The target is zinc finger and BTB domain-containing protein 4-like from Neognathae, possibly just one domain of it.

Target sequence: MAPVVEVSDAGHCRSLLVELNEQRLRGQFCDVTIIAEDTKFRAHKNVLAASSPFFKQALAEEPTCPTPAQVLELPGVQAGVFSDVLNFIYNSRLAVPSQAAARELGAVGRRLGISCLQGLEVGTPKEMNGSWTPPRDGGSPLTRRPG

Starting binder: QAAADAADAERARKYQIEQITRSINSLEEELKELDAAGDDSDENKREKAFIRAYYDNFMKQLKLLQ

All the structures and binding effects here were computed, so however plausible, they remain unmeasured predictions.

The first round tried Q19N+A53W. In the binder's first helix, Q19 lay against target S83 and hydrogen-bonded to D84, while in its second, A53 just grazed target R14. Carrying both mutations, the binder was probably stronger than the starting design, and it became the incumbent. N19 hydrogen-bonded to target S83 and reached N87, and W53 spread across target R14, S15 and V18. Covering that helical surface with a broad ring is an appealing explanation, but neither mutation was tested alone.

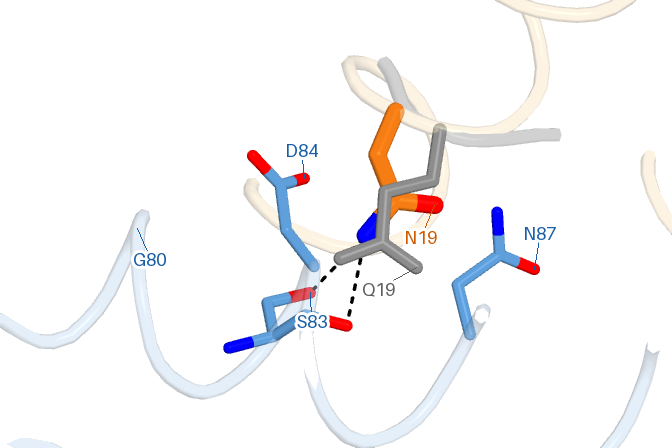
Q19N near target S83, D84 and N87, with the old side chain gray, the new one orange and target residues blue. The close-ups each come from a single predicted structure, whose polar contacts are dashed; the description keeps to bonds found in a majority of the models.

Next came S23K+F50M. Binder S23 brushed target N87 and A95 from the first helix, and F50 rested on target R14 from the second. The variant was predicted to be a far worse binder than the incumbent and was dropped. It could not be placed reliably on the target. A long lysine may have crowded the interface, or the aromatic ring may have been missed, but the two effects could not be separated.

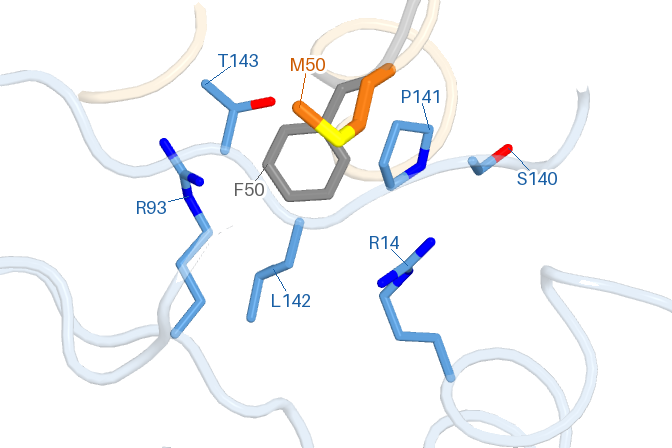
F50M, with the variant laid onto the earlier design's pose, near target R14, R93 and L142.

Round three made E30D+E33Q in the first helix, where E30 formed a salt bridge with target R93 and E33 had no lasting partner. The pair likely left binding neither tighter nor looser, so the incumbent stayed. D30 kept the bridge and Q33 remained unengaged, suggesting that either acid could reach the arginine.

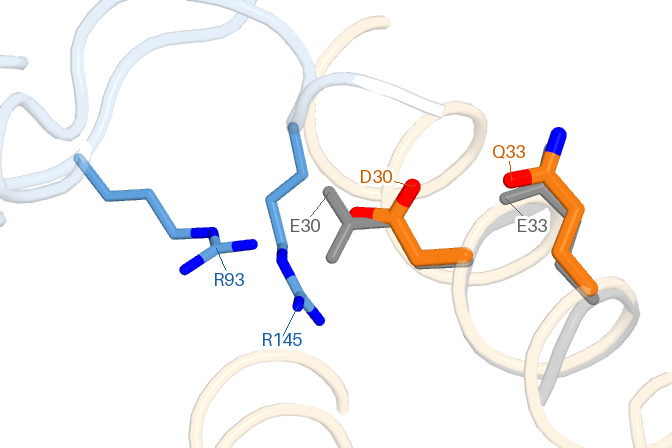
E30D+E33Q with target R93 and R145.

R46E reversed a charge in the second helix, at a residue with no consistent hold on the target. Carrying it, the binder was probably no different in strength, and the mutation was set aside. E46 found no partner either, which presumably made its charge unimportant.

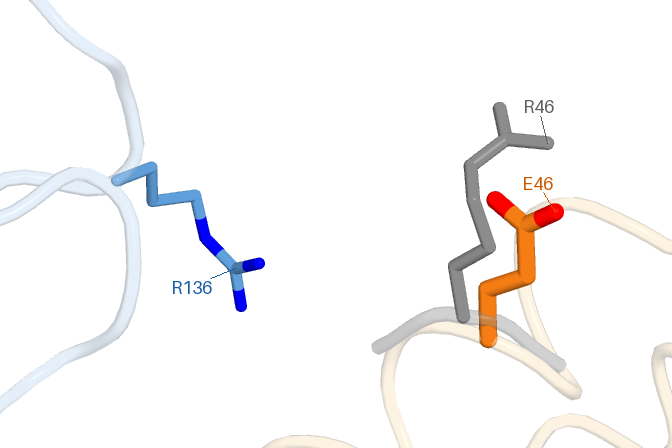
R46E with target R136.

S26L replaced a first-helix serine that only skimmed target A95. The variant was predicted to bind about as well as the incumbent and was not kept. Leucine settled against A95, but binder Q16 lost a hydrogen bond to target R24 and binder Y54 lost touch with target R14, perhaps offsetting any gain.

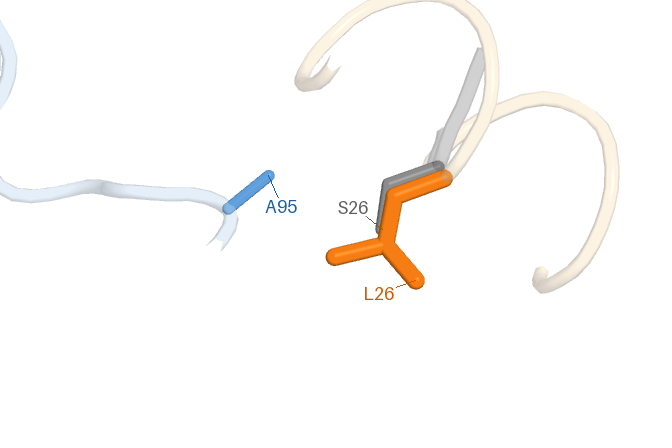
S26L with target A95.

Round six combined R11K+E47K. In the first helix, R11 hydrogen-bonded to the backbone of target D38, and in the second, E47 formed a salt bridge with R145 in the target's tail. The mutations likely made binding neither tighter nor looser and were left behind. K11 paired with D38's charge and touched target T39, while K47 gave up the bridge and merely brushed target G147. Either the changes balanced or neither mattered much.

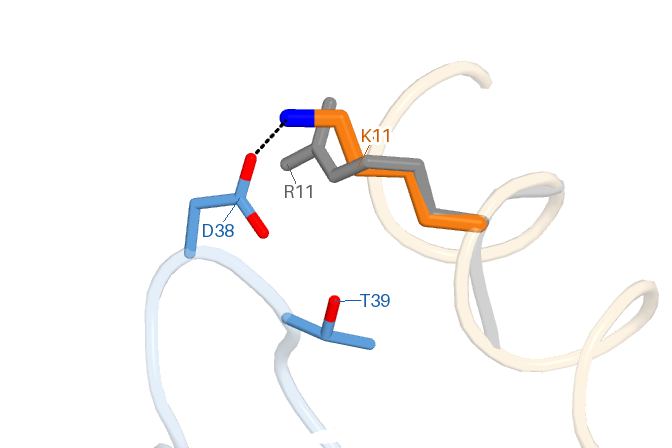
R11K with target D38 and T39.

Q16H+E33Q followed, both in the first helix. Q16 hydrogen-bonded to target R24 and leaned on L25, whereas E33 was unengaged. With this pair, the binder was probably about as strong as the incumbent, which stood. H16 hydrogen-bonded to target R24, S83 and N87 and touched F41, and Q33 stayed free. However, binder N19 lost its bonds to S83 and binder E47 its bridge, so the new contacts may simply have replaced old ones.

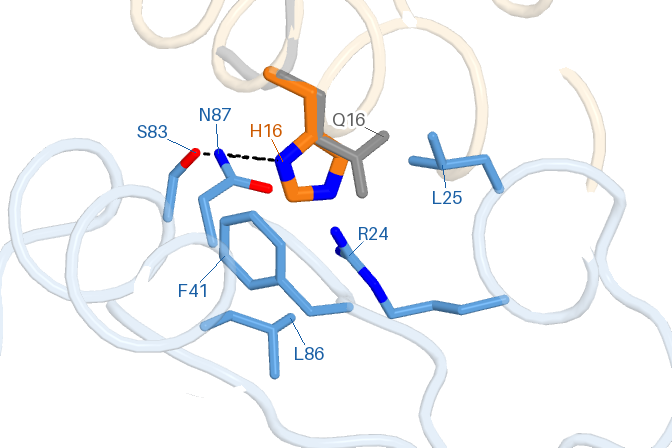
Q16H with target R24, F41, S83 and N87.

R11L swapped the arginine bonded to target D38's backbone for a nonpolar residue. The variant came out as good a binder as the incumbent in the predictions and was not adopted. L11 lay against target T39 without the hydrogen bond, and binder E47's bridge disappeared. Together with the lysine result, this suggested a permissive position.

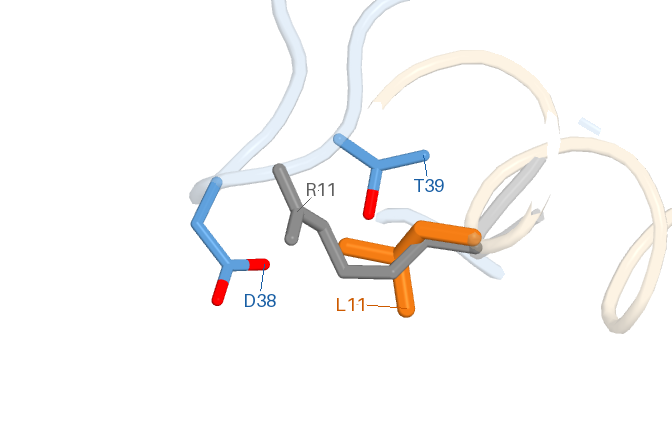
R11L with target D38 and T39.

E29D shortened a first-helix acid that had no regular contact with the target. It likely made the binder neither tighter nor looser, and the incumbent held. D29 was equally detached. Binder E47's bridge to target R145 vanished again at no apparent cost, a sign that this link to the tail contributed little.

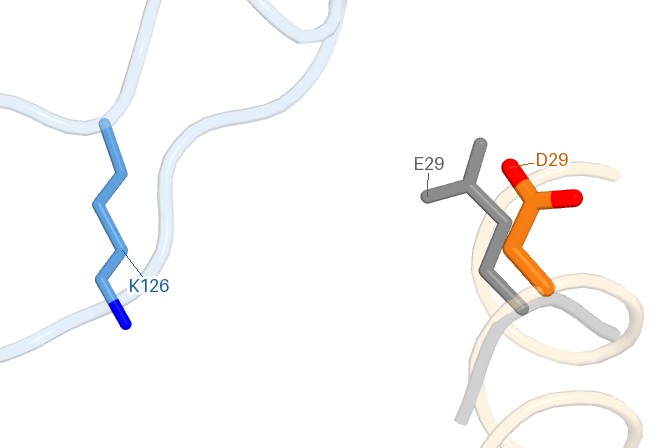
E29D with target K126.

Round ten tried L34Q, late in the first helix, where the leucine glanced off target R145. Carrying glutamine, the binder was probably no stronger or weaker, so leucine stayed. Q34 made no lasting contact, and both the E47 bridge and binder L64's contact with target R26 lapsed. The position seemed peripheral.

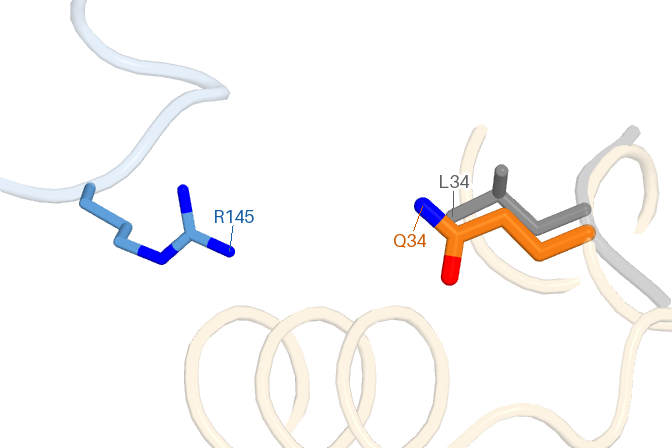
L34Q with target R145.

L34F put an aromatic ring in place of that same leucine beside target R145. Predicted binding matched the incumbent's, and the mutation was passed over. F34 did not engage the target, and the E47 bridge was again absent. With polar and aromatic replacements behaving alike, there was apparently little here to grip.

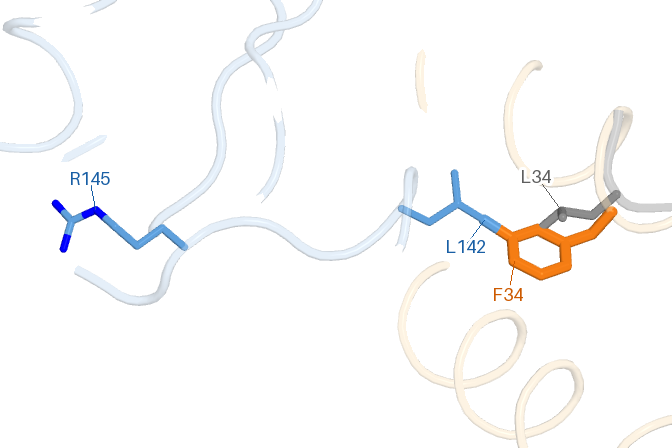
L34F with target L142 and R145.

D8S changed an aspartate early in the first helix that lay against K40, on a target strand, and formed a salt bridge with it. The mutation likely made the binder tighter than the incumbent and was carried forward. S8 hydrogen-bonded to K40's backbone, while binder D5 took over the salt bridge. The small hydroxyl seemed to add a hold on the strand without leaving the lysine's charge unpaired.

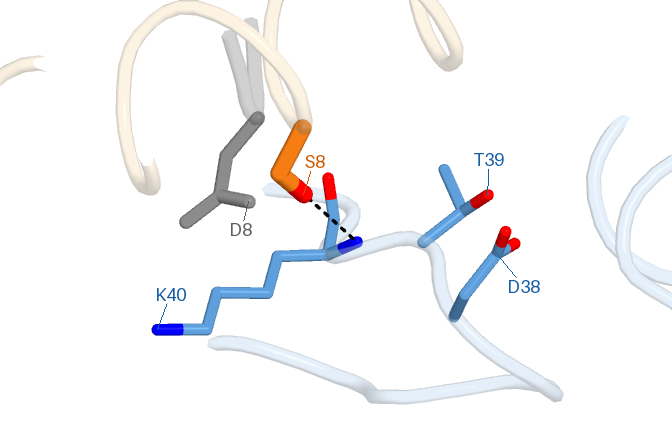
D8S with target D38, T39 and K40.

Q16D placed an acid where the binder's glutamine hydrogen-bonded to target R24. Carrying it, the binder was probably stronger again, and it became the incumbent. D16 formed a salt bridge with R24, touched target L25 and hydrogen-bonded to S83 and N87. Binder N19 lost its bonds to S83, while binder Y15's backbone gained one. Histidine had reached the same polar partners without a predicted benefit, which points to the negative charge as the useful difference.

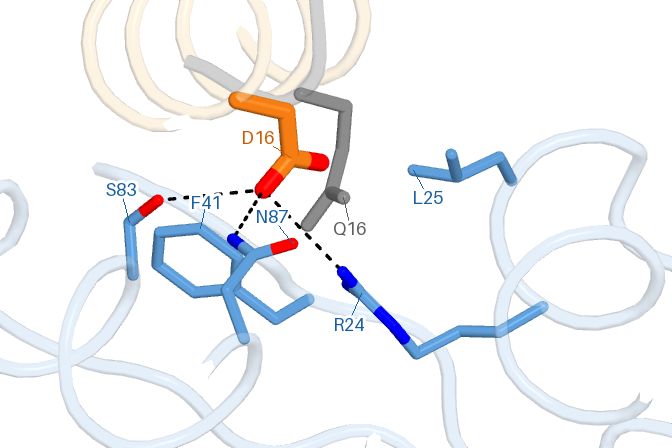
Q16D with target R24, L25, S83 and N87.

L64D came next, near the end of the second helix, where leucine rested against target E22 and R26. The variant was predicted to be a worse binder than the incumbent and was discarded. D64 bridged to R26 but also sat close to the negative E22. Repulsion and the loss of nonpolar packing probably outweighed the new bridge.

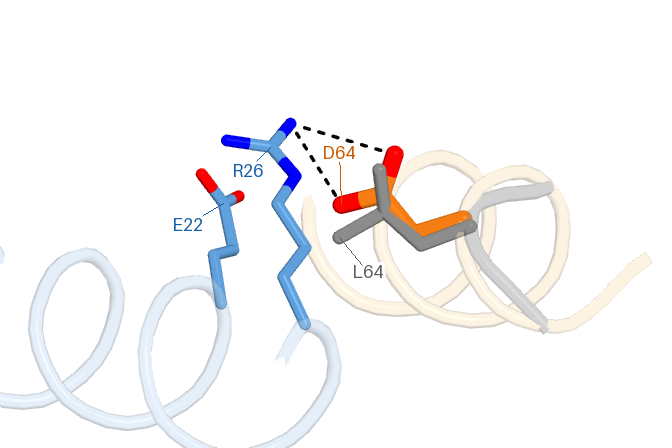
L64D with target E22 and R26.

Y54R replaced a second-helix tyrosine that lay against target R14 and R93 and hydrogen-bonded to the backbone of N91. It likely loosened binding relative to the incumbent, so tyrosine stayed. R54 kept the backbone bond and added one to target S92, and binder S26 gained one to target R93. Yet the mutation put a positive charge beside both target arginines, which presumably suited an uncharged ring better.

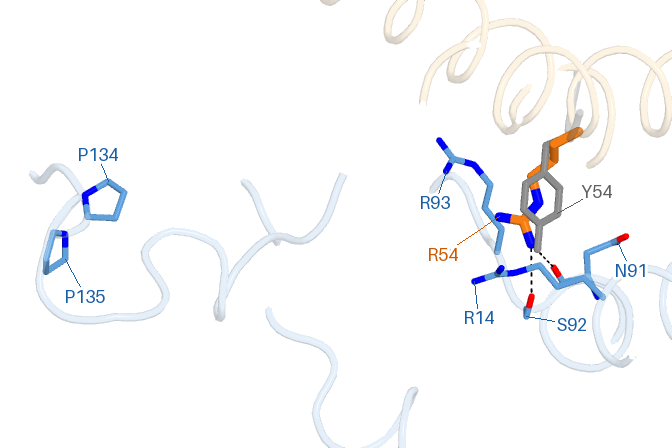
Y54R with target R14, N91, S92 and R93.

N19W enlarged a binder residue that by then hydrogen-bonded to target D84 and touched N87. With tryptophan there, the binder was probably about as strong as the incumbent, which was retained. W19 covered target D84, N87 and N91, but the D84 bond went, as did bonds from binder Y15 and D16 to target S83 and from binder Y54 to target N91. Extra packing appeared to be paid for in polar contacts.

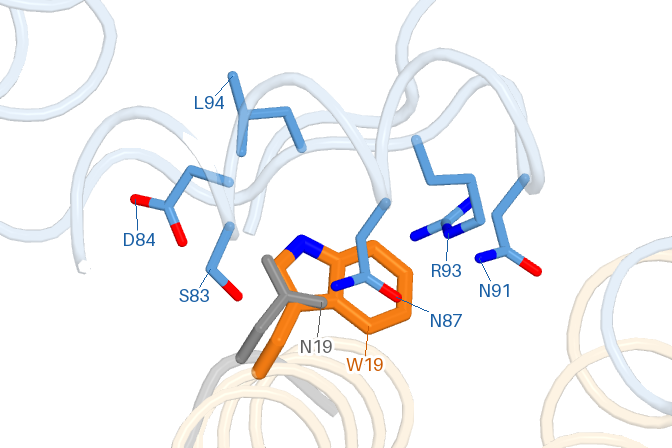
N19W with target S83, D84, N87 and N91.

Q61T shortened a second-helix glutamine that hydrogen-bonded to target N21 and N91 and lay against L25. The variant was expected to bind worse than the incumbent and was not kept. T61 only grazed L25, and other contacts faded too, including binder K60's salt bridge to target E22. Threonine was probably too short to link the two asparagines.

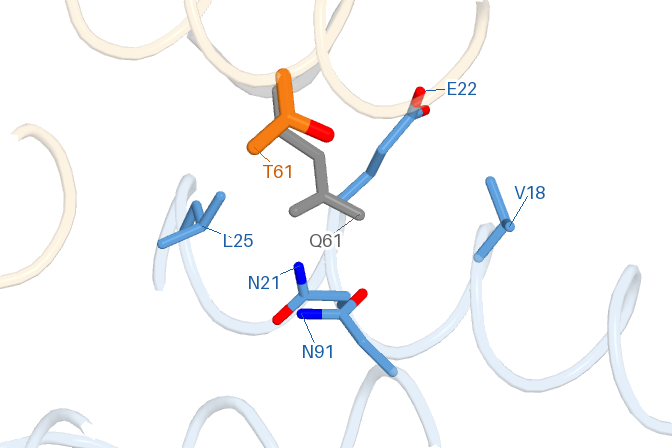
Q61T with target N21, L25 and N91.

L65W exchanged the leucine near the binder's C-terminus, which sat against target L25. It likely made the binder looser than the incumbent, and leucine remained. W65 still touched L25, so the contacts did not explain the decline, though a bulky ring may fit less comfortably there.

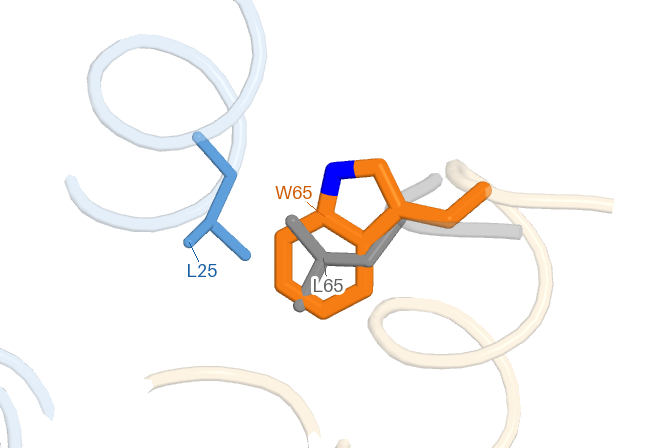
L65W with target L25.

A12K introduced a long, charged side chain where a first-helix alanine met target F41. Carrying it, the binder was probably weaker than the incumbent, and the mutation was dropped. K12 still touched F41 but came close to the positive target R24, and binder Y15's backbone bond to target S83 was lost. Repulsion from R24 would fit with the earlier predicted benefit of placing an acid beside it.

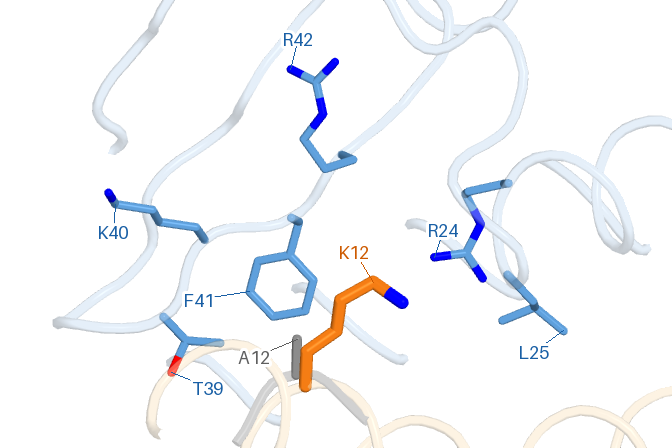
A12K with target R24, K40 and F41.

The best design overall carried D8S+Q16D+Q19N+A53W. It had a confidently modelled interface and was predicted to bind far better than the starting design.

Final binder: QAAADAASAERARKYDIENITRSINSLEEELKELDAAGDDSDENKREKAFIRWYYDNFMKQLKLLQ

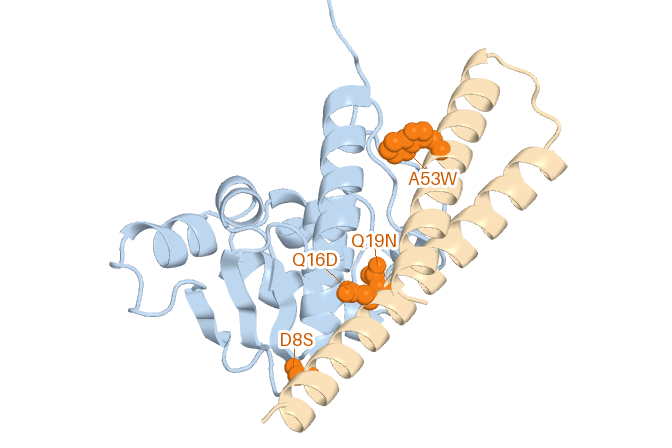
The whole final complex, with the target pale blue, the binder pale orange and the side chains that differ from the start as orange spheres.

Against this target, the predictions favor close attention to neighboring charges. On the binder's first helix, they favor serine at 8 for target K40's backbone, with binder D5 pairing with that lysine, a small alanine at 12 against target F41, and aspartate at 16 for target R24. Position 19 accepted asparagine or tryptophan, and 30 took either acid opposite target R93. Binder Y15, against target A79 and G80, and binder R22, bridging to target D84, also belonged to the interface but were never varied.

On the second helix, the favored design set aromatic residues at 50, 53 and 54 around target R14, although only the tyrosine at 54 was tested on its own. The predictions also prefer glutamine at 61, long enough to join target N21 and N91, and leucines at 64 and 65 against the stretch of target helix from E22 to R26.

They argue against positive charges at binder positions 12 and 54, an acid at 64, a short side chain at 61, tryptophan at 65 and the S23K+F50M combination. The mutations tried at 11, 26, 29, 33, 34, 46 and 47 made little predicted difference, and contacts with the target's tail seemed dispensable.